Substitutions in a nanobody against a VOC domain-containing protein

The target is a VOC domain-containing protein from unclassified Candidatus Omnitrophota.

Target sequence: MRFGHVAITVSDLERSELFYEHVFGFLRIDKIRDKEFTISIMKKDGIVLELFSALNSLSFPGYRKNLETDLRTCGVKHFAFSVDDIEKEYNRLKDKGVEFLTGIKSLNAKTRYFFIRDPDGIFIEIVQDNE

Starting nanobody, numbered sequentially rather than by an antibody scheme: QVQLQESGGGLVQPGGSLRLSCAASGFTISRYLMGWFRQAPGKEREFVAASSSVIGRTNYADSVKGRFTISTDNAKNTVYLQMNSLNSGDTAVYYCAAGRDLTLGRTDEKYYDYWGQGTQVTVSS

A model of the two together, with the target as the first chain:
Amino acid sequence: MRFGHVAITVSDLERSELFYEHVFGFLRIDKIRDKEFTISIMKKDGIVLELFSALNSLSFPGYRKNLETDLRTCGVKHFAFSVDDIEKEYNRLKDKGVEFLTGIKSLNAKTRYFFIRDPDGIFIEIVQDNE
Amino acid sequence: QVQLQESGGGLVQPGGSLRLSCAASGFTISRYLMGWFRQAPGKEREFVAASSSVIGRTNYADSVKGRFTISTDNAKNTVYLQMNSLNSGDTAVYYCAAGRDLTLGRTDEKYYDYWGQGTQVTVSS
């Protein structure tokens, strides 16, 4: 058994495809259409991200747009990318102009992290684990 | 085939306001970094503001923060610059520009691939 994918519903499929391509280097490898959904299959380095576009999608709720209240909400929280050099990634993402929720923080002596938002307000964690 | 056409320039008194428009054709602004630059007489062209619909954010030169607002209307394929509290230092030709690199932090004109012909803004007492 191996980890397969993360799926997110987005409000504008083409915008989100461009965001994940431009910011993280994902490439769309497939697009699946049915009556109610269009799904873009995005891939980078064996990681699969599924972008769902629904005809009548619901807005991302306000209580999930604040990190503190989202962490208190039952369910899936966020997804994360591990990086080798968190300062380099922070500066790269800052140059791209993405929305930061935090600066670089320490979880413990070996682990540092920060959070950004995607275009729909979905939280993305960038983490460096020095073993 | 790609064209950027600015409008809305003119003469304005200090403290006044103007709204510049830039109509794009031959491409979809929602896929591009859209920017405004300006050039005062005898000066190099300088960055004013940029917007990326993909990133969903904007960037401003320090000299215009709080006074100028960049916005877009994707349905009209048009980008705007609302300029408030104008002073004599804002007198310049204003250029609309588009770049394929969506990186907001890149403010040098060399990162923009397409340019309009400019519109004159004159702030005079």

Every structure and outcome here is a model's prediction, and none comes from an experiment.

1. What does R31N/T103V, in the binder's CDR1 and CDR3, do to the starting design? Prediction: Predicted affinity falls sharply, and the candidate cannot be placed reliably on the target. R31 originally forms a salt bridge with target E14 and rests against L18, while T103 hydrogen-bonds to target K96. Asparagine lacks the charge and valine the hydroxyl, so either loss could matter.

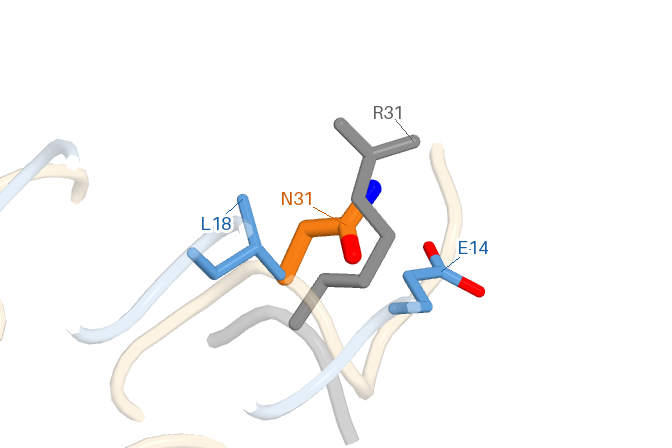
R31N beside target E14 and L18, with the old side chain gray, the new one orange and target residues blue. Each close-up shows one of several predicted models, with close polar atoms joined by dashes; the description keeps to bonds found in a majority of the models.

2. How does G105Y in CDR3 fare alone? Prediction: It is expected to hurt. G105 makes a backbone hydrogen bond with target D95, and with tyrosine no dependable binding arrangement emerges. The loop, in its starting form, may accommodate a ring poorly.

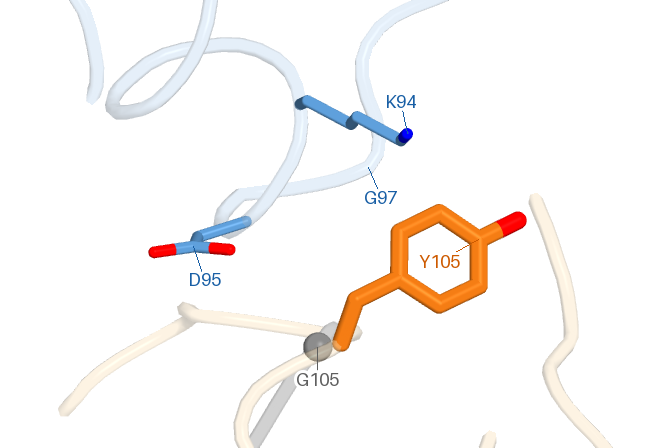
G105Y with target K94, D95 and G97.

3. What follows from R57Y/D101G/T103L? Prediction: This is a far poorer predicted binder, with no settled placement. In CDR2, R57 donates a hydrogen bond to the backbone of target G97 and lies along V98 and E99. In CDR3, D101 only grazes target H22. Losing the hydrogen bonds of R57 and T103, or loosening CDR3 with glycine, could be responsible.

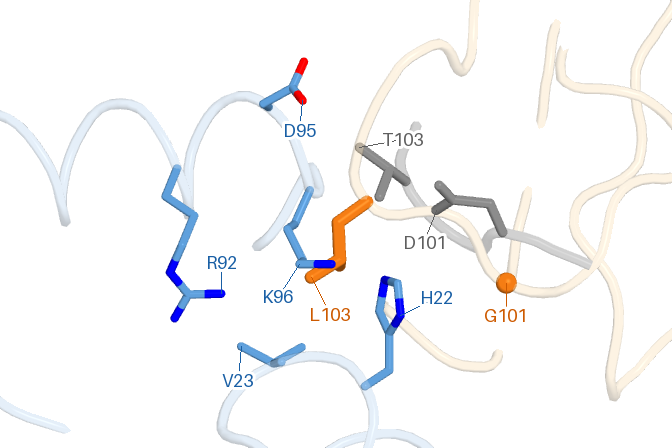
T103L and D101G overlaid on the earlier pose, near target H22, D95 and K96.

4. How does R31D/D101Y/G105A compare with the starting design? Prediction: Predicted affinity is much lower, and the new contacts are uncertain. Aspartate would face target E14 with a like charge where R31 offers an opposite one. Repulsion is plausible, though both CDR3 substitutions also add bulk.

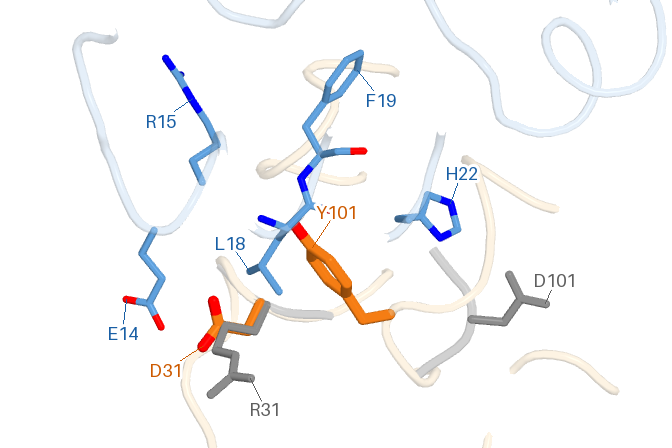
R31D and D101Y overlaid on the earlier pose, near target E14, L18 and H22.

5. What is the effect of S53D/T103Y, in CDR2 and CDR3? Prediction: Predicted affinity rises greatly, and this candidate becomes the incumbent. D53, like the serine, only brushes target R15, although their charges are complementary. Y103 gives up threonine's hydrogen bond to target K96 and lies against D95. That aspartate gains a backbone hydrogen bond with binder L104 and contact with binder R106, while binder I55 and L104 lose contact with target G97. CDR3 may sit better around D95, but neither substitution can be credited separately.

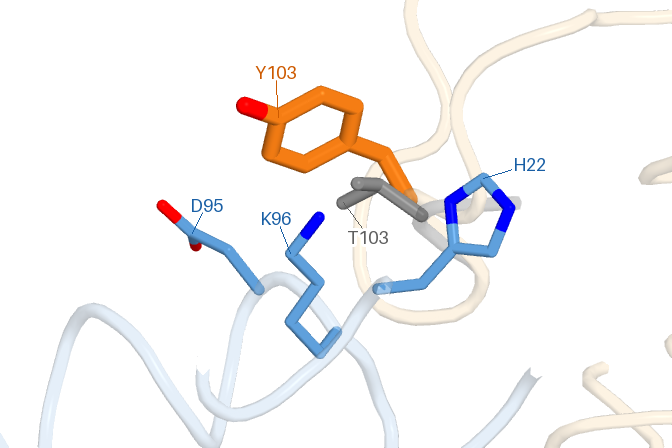
T103Y with target H22, D95 and K96.

6. How does the new incumbent respond to D53Y/L104G? Prediction: The pair is predicted to be very damaging, leaving the complex poorly defined. Tyrosine replaces a small acid beside target R15 with a large ring. Glycine could still make L104's backbone bond to target D95, but may leave the loop too flexible to hold it.

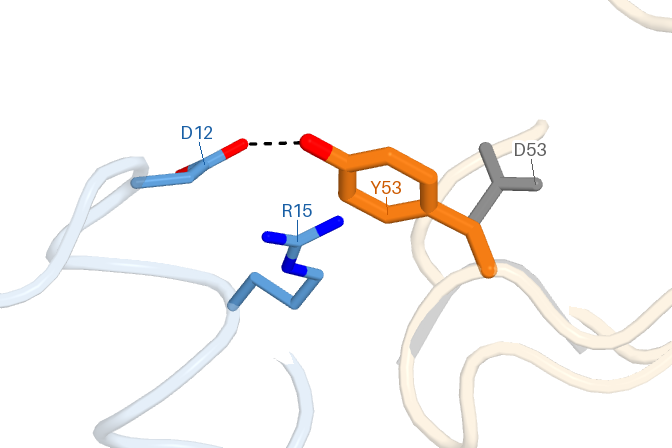
D53Y with target D12 and R15.

7. What happens with R57K/G99A? Prediction: Predicted affinity falls steeply, and no reliable complex emerges. Lysine keeps R57's charge but has fewer ways to hydrogen-bond to target G97. Binder G99, in CDR3, has no lasting target contact. The contacts do not explain so large an effect.

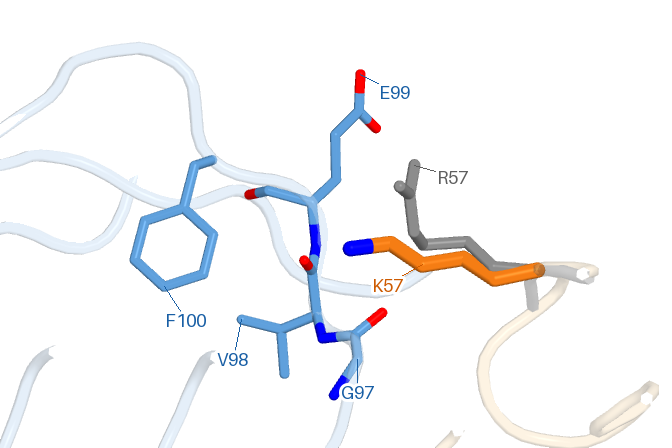
R57K overlaid on the earlier pose, near target G97, V98 and E99.

8. Where does S30R/R57K/G105Y stand against the incumbent? Prediction: It is a better predicted binder, and all three substitutions carry forward. In CDR1, where S30 has no steady partner, R30 forms salt bridges with target D12 and E14. Binder R31 switches from target E14 to E21, so the arginines together cover more of the acidic surface. K57 keeps the bond to target G97 without the V98 and E99 contacts. Y105 retains the backbone bond to target D95 and rests against D95 and G97. Binder D53 and V54 gain backbone hydrogen bonds to target R15, while binder I55 leaves target F19. Since R57K and G105Y each appear in an earlier, poorer candidate, R30 is a plausible source of the gain, but it is never tested alone.

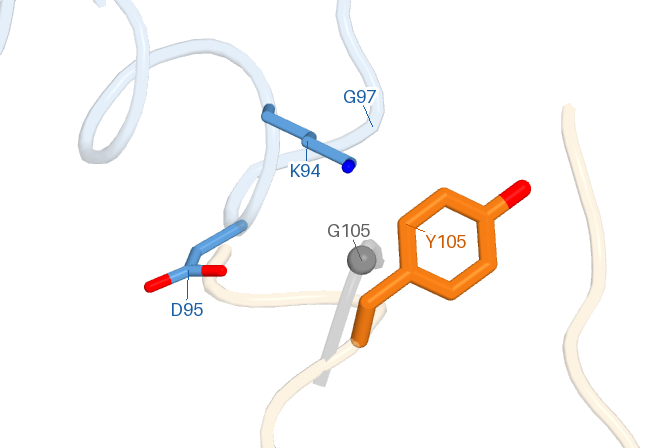
G105Y with target K94, D95 and G97.

9. What does Y103L/L104F do in CDR3? Prediction: It is expected to hurt badly, and its position on the target is unresolved. The incumbent's Y103 spreads across target R92, D95 and K96, a surface leucine may cover less well. Phenylalanine might also disturb the backbone bond from position 104 to target D95.

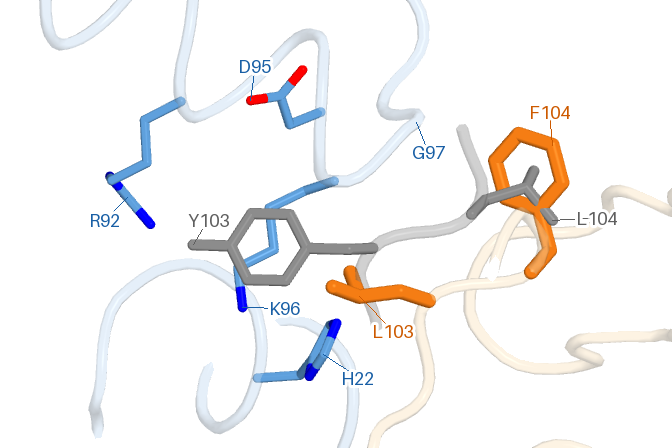
Y103L and L104F with target R92, D95, K96 and G97.

10. How does I55H/Y103D fare? Prediction: Predicted affinity is far lower, with no trustworthy geometry. In the incumbent, I55 of CDR2 lies against target G97. Both substitutions put more polar groups where side chains pack, which may make those positions costlier to bury.

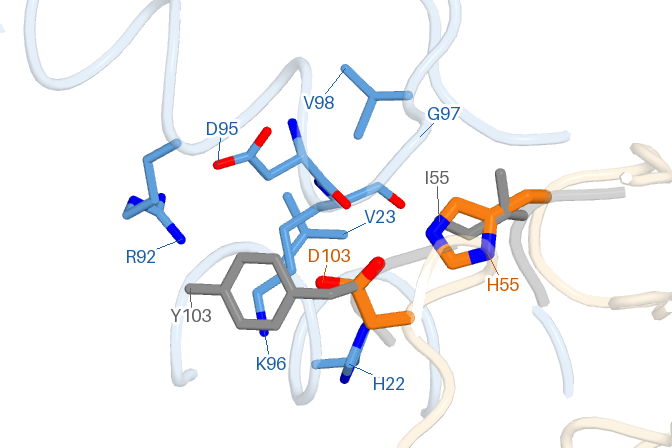
I55H and Y103D with target R92, D95, K96 and G97.

11. What comes of R31K/K57L? Prediction: The candidate is a much poorer predicted binder and finds no clear placement. R31 touches target L18, pairs with E21 and has a backbone hydrogen bond with H22, a network lysine may not reproduce despite its charge. Leucine's side chain cannot make K57's hydrogen bond to target G97.

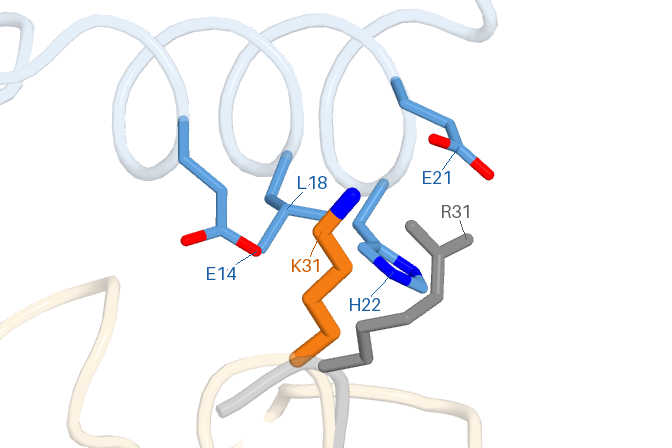
R31K overlaid on the earlier pose, near target E14, L18, E21 and H22.

12. What does L104V do alone? Prediction: It is predicted to be severely damaging, and the interface becomes uncertain. L104 bonds to target D95 through its backbone, which valine also has, so the contacts give no direct explanation. Valine branches close to the backbone and may disfavor the loop shape that bond needs.

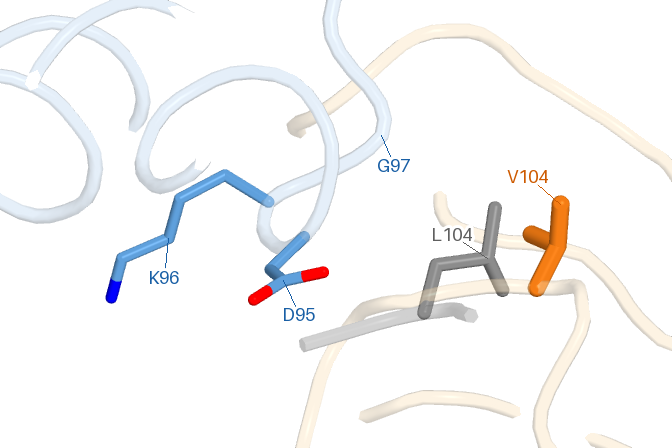
L104V with target D95, K96 and G97.

13. How does Y103D behave by itself? Prediction: Predicted affinity falls a long way. D103 gains a salt bridge with target K96 but loses the ring's packing across R92, D95 and K96. Binder V54 loses its bond to target R15, and binder Y105 its packing against target D95. New contacts from binder R30 to target E14 and L18, and from binder I55 to target F19, do not compensate. Broad aromatic contact appears to be worth more here than an added charge pair.

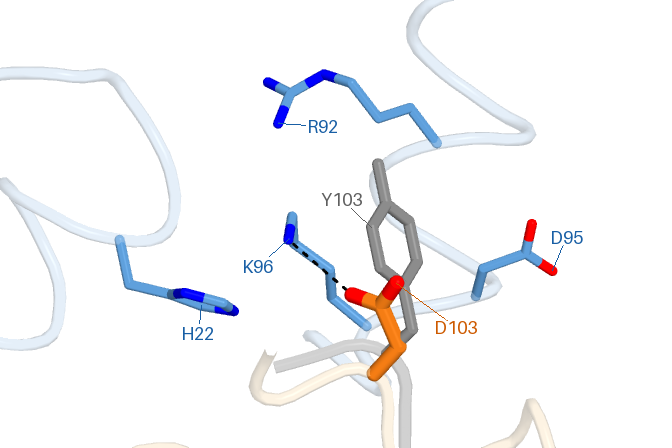
Y103D with target H22, R92, D95 and K96.

14. What does G99A do alone? Prediction: It is expected to help, and it joins the incumbent. Neither residue has a steady target contact, so the interface does not explain the gain. Alanine may restrain CDR3 usefully, although its presence in candidate 7 suggests that any benefit depends on the surrounding sequence or can be outweighed.

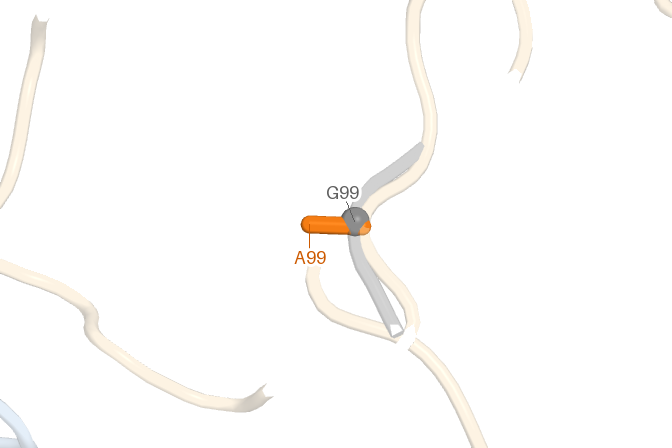
G99A, with no target residue close enough to draw.

15. What is the effect of V54K in CDR2? Prediction: Predicted affinity is much lower, and no convincing complex forms. V54 nestles against target L18 and F19 and makes a backbone hydrogen bond to R15. A long, charged side chain probably suits this hydrophobic patch poorly.

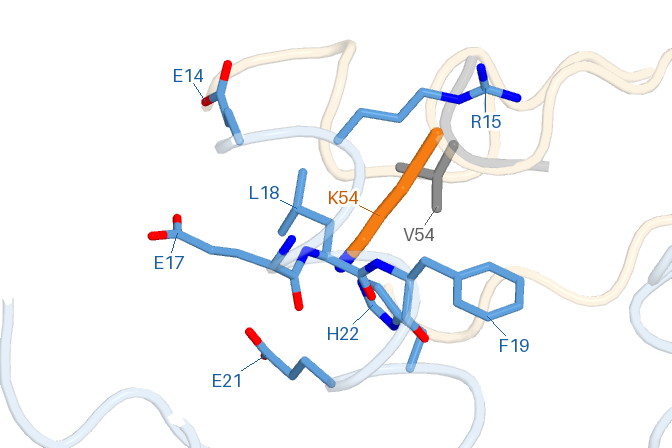
V54K overlaid on the earlier pose, near target R15, L18 and F19.

16. How does V54P/I55F/Y105D compare? Prediction: It is a far poorer predicted binder, with an undetermined binding mode. Proline could distort the backbone beside target R15, and phenylalanine could crowd target G97. Aspartate removes the Y105 ring and brings a like charge near target D95. These possibilities cannot be separated.

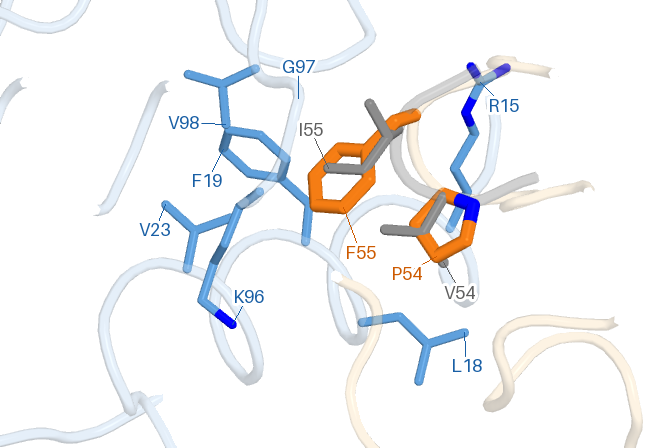
I55F and V54P with target R15, L18, F19 and G97.

17. What happens with R31Y/L104E/R106N? Prediction: The set is expected to hurt greatly, and its contacts cannot be assigned reliably. It removes the arginines that form salt bridges with target E21 and D95 and adds an acid near D95, probably worsening the charge match at both sites.

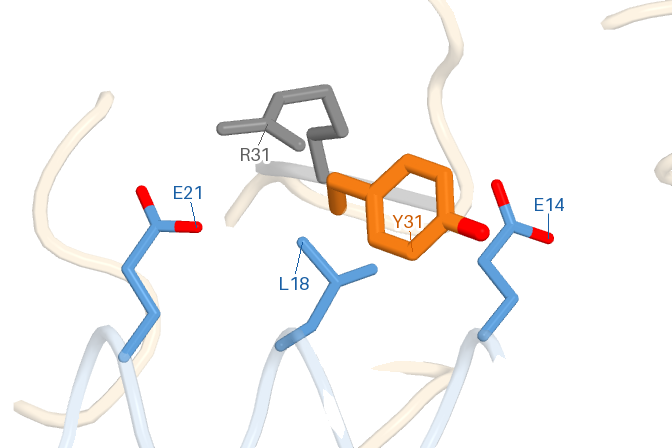
R31Y overlaid on the earlier pose, near target E14, L18 and E21.

The best design is candidate 14, which carries S30R/S53D/R57K/G99A/T103Y/G105Y. Its predicted affinity is far higher than the starting design's, and its interface is modelled with confidence.

Final sequence: QVQLQESGGGLVQPGGSLRLSCAASGFTIRRYLMGWFRQAPGKEREFVAASSDVIGKTNYADSVKGRFTISTDNAKNTVYLQMNSLNSGDTAVYYCAAARDLYLYRTDEKYYDYWGQGTQVTVSS

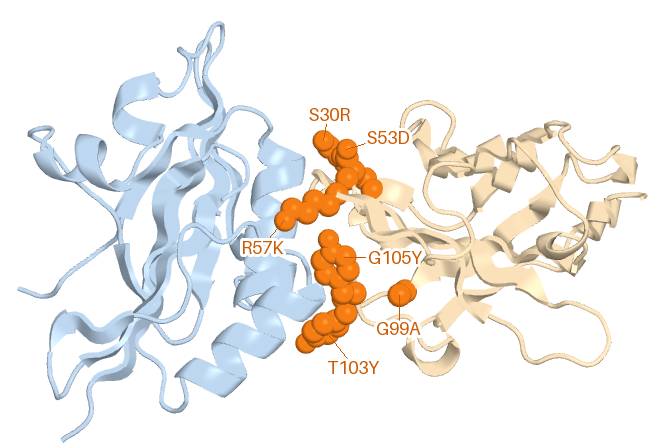
The final complex, with the target pale blue, the binder pale orange and side chains that differ from the start as orange spheres.

The predictions favor arginines at binder positions 30 and 31, facing target D12, E14 and E21. In CDR2 they favor a compact hydrophobic residue at 54 against target L18 and F19, with D53 beside target R15, and I55 and a hydrogen-bond donor at 57 beside target G97. In CDR3 they favor alanine at 99, tyrosine at 103 across target R92, D95 and K96, and leucine at 104. Binder L102 meets target H22, while the backbones of L104 and Y105 and the charge of R106 converge on target D95.

Single substitutions support the preferences at 54, 99, 103 and 104. The rest lean on contacts and combined changes, and tyrosine at 105 is unfavorable when added alone to the starting design. The predictions argue against lysine at 54, aspartate at 103 and valine at 104 and, less directly, against removing arginines or adding acids opposite the target's acidic residues.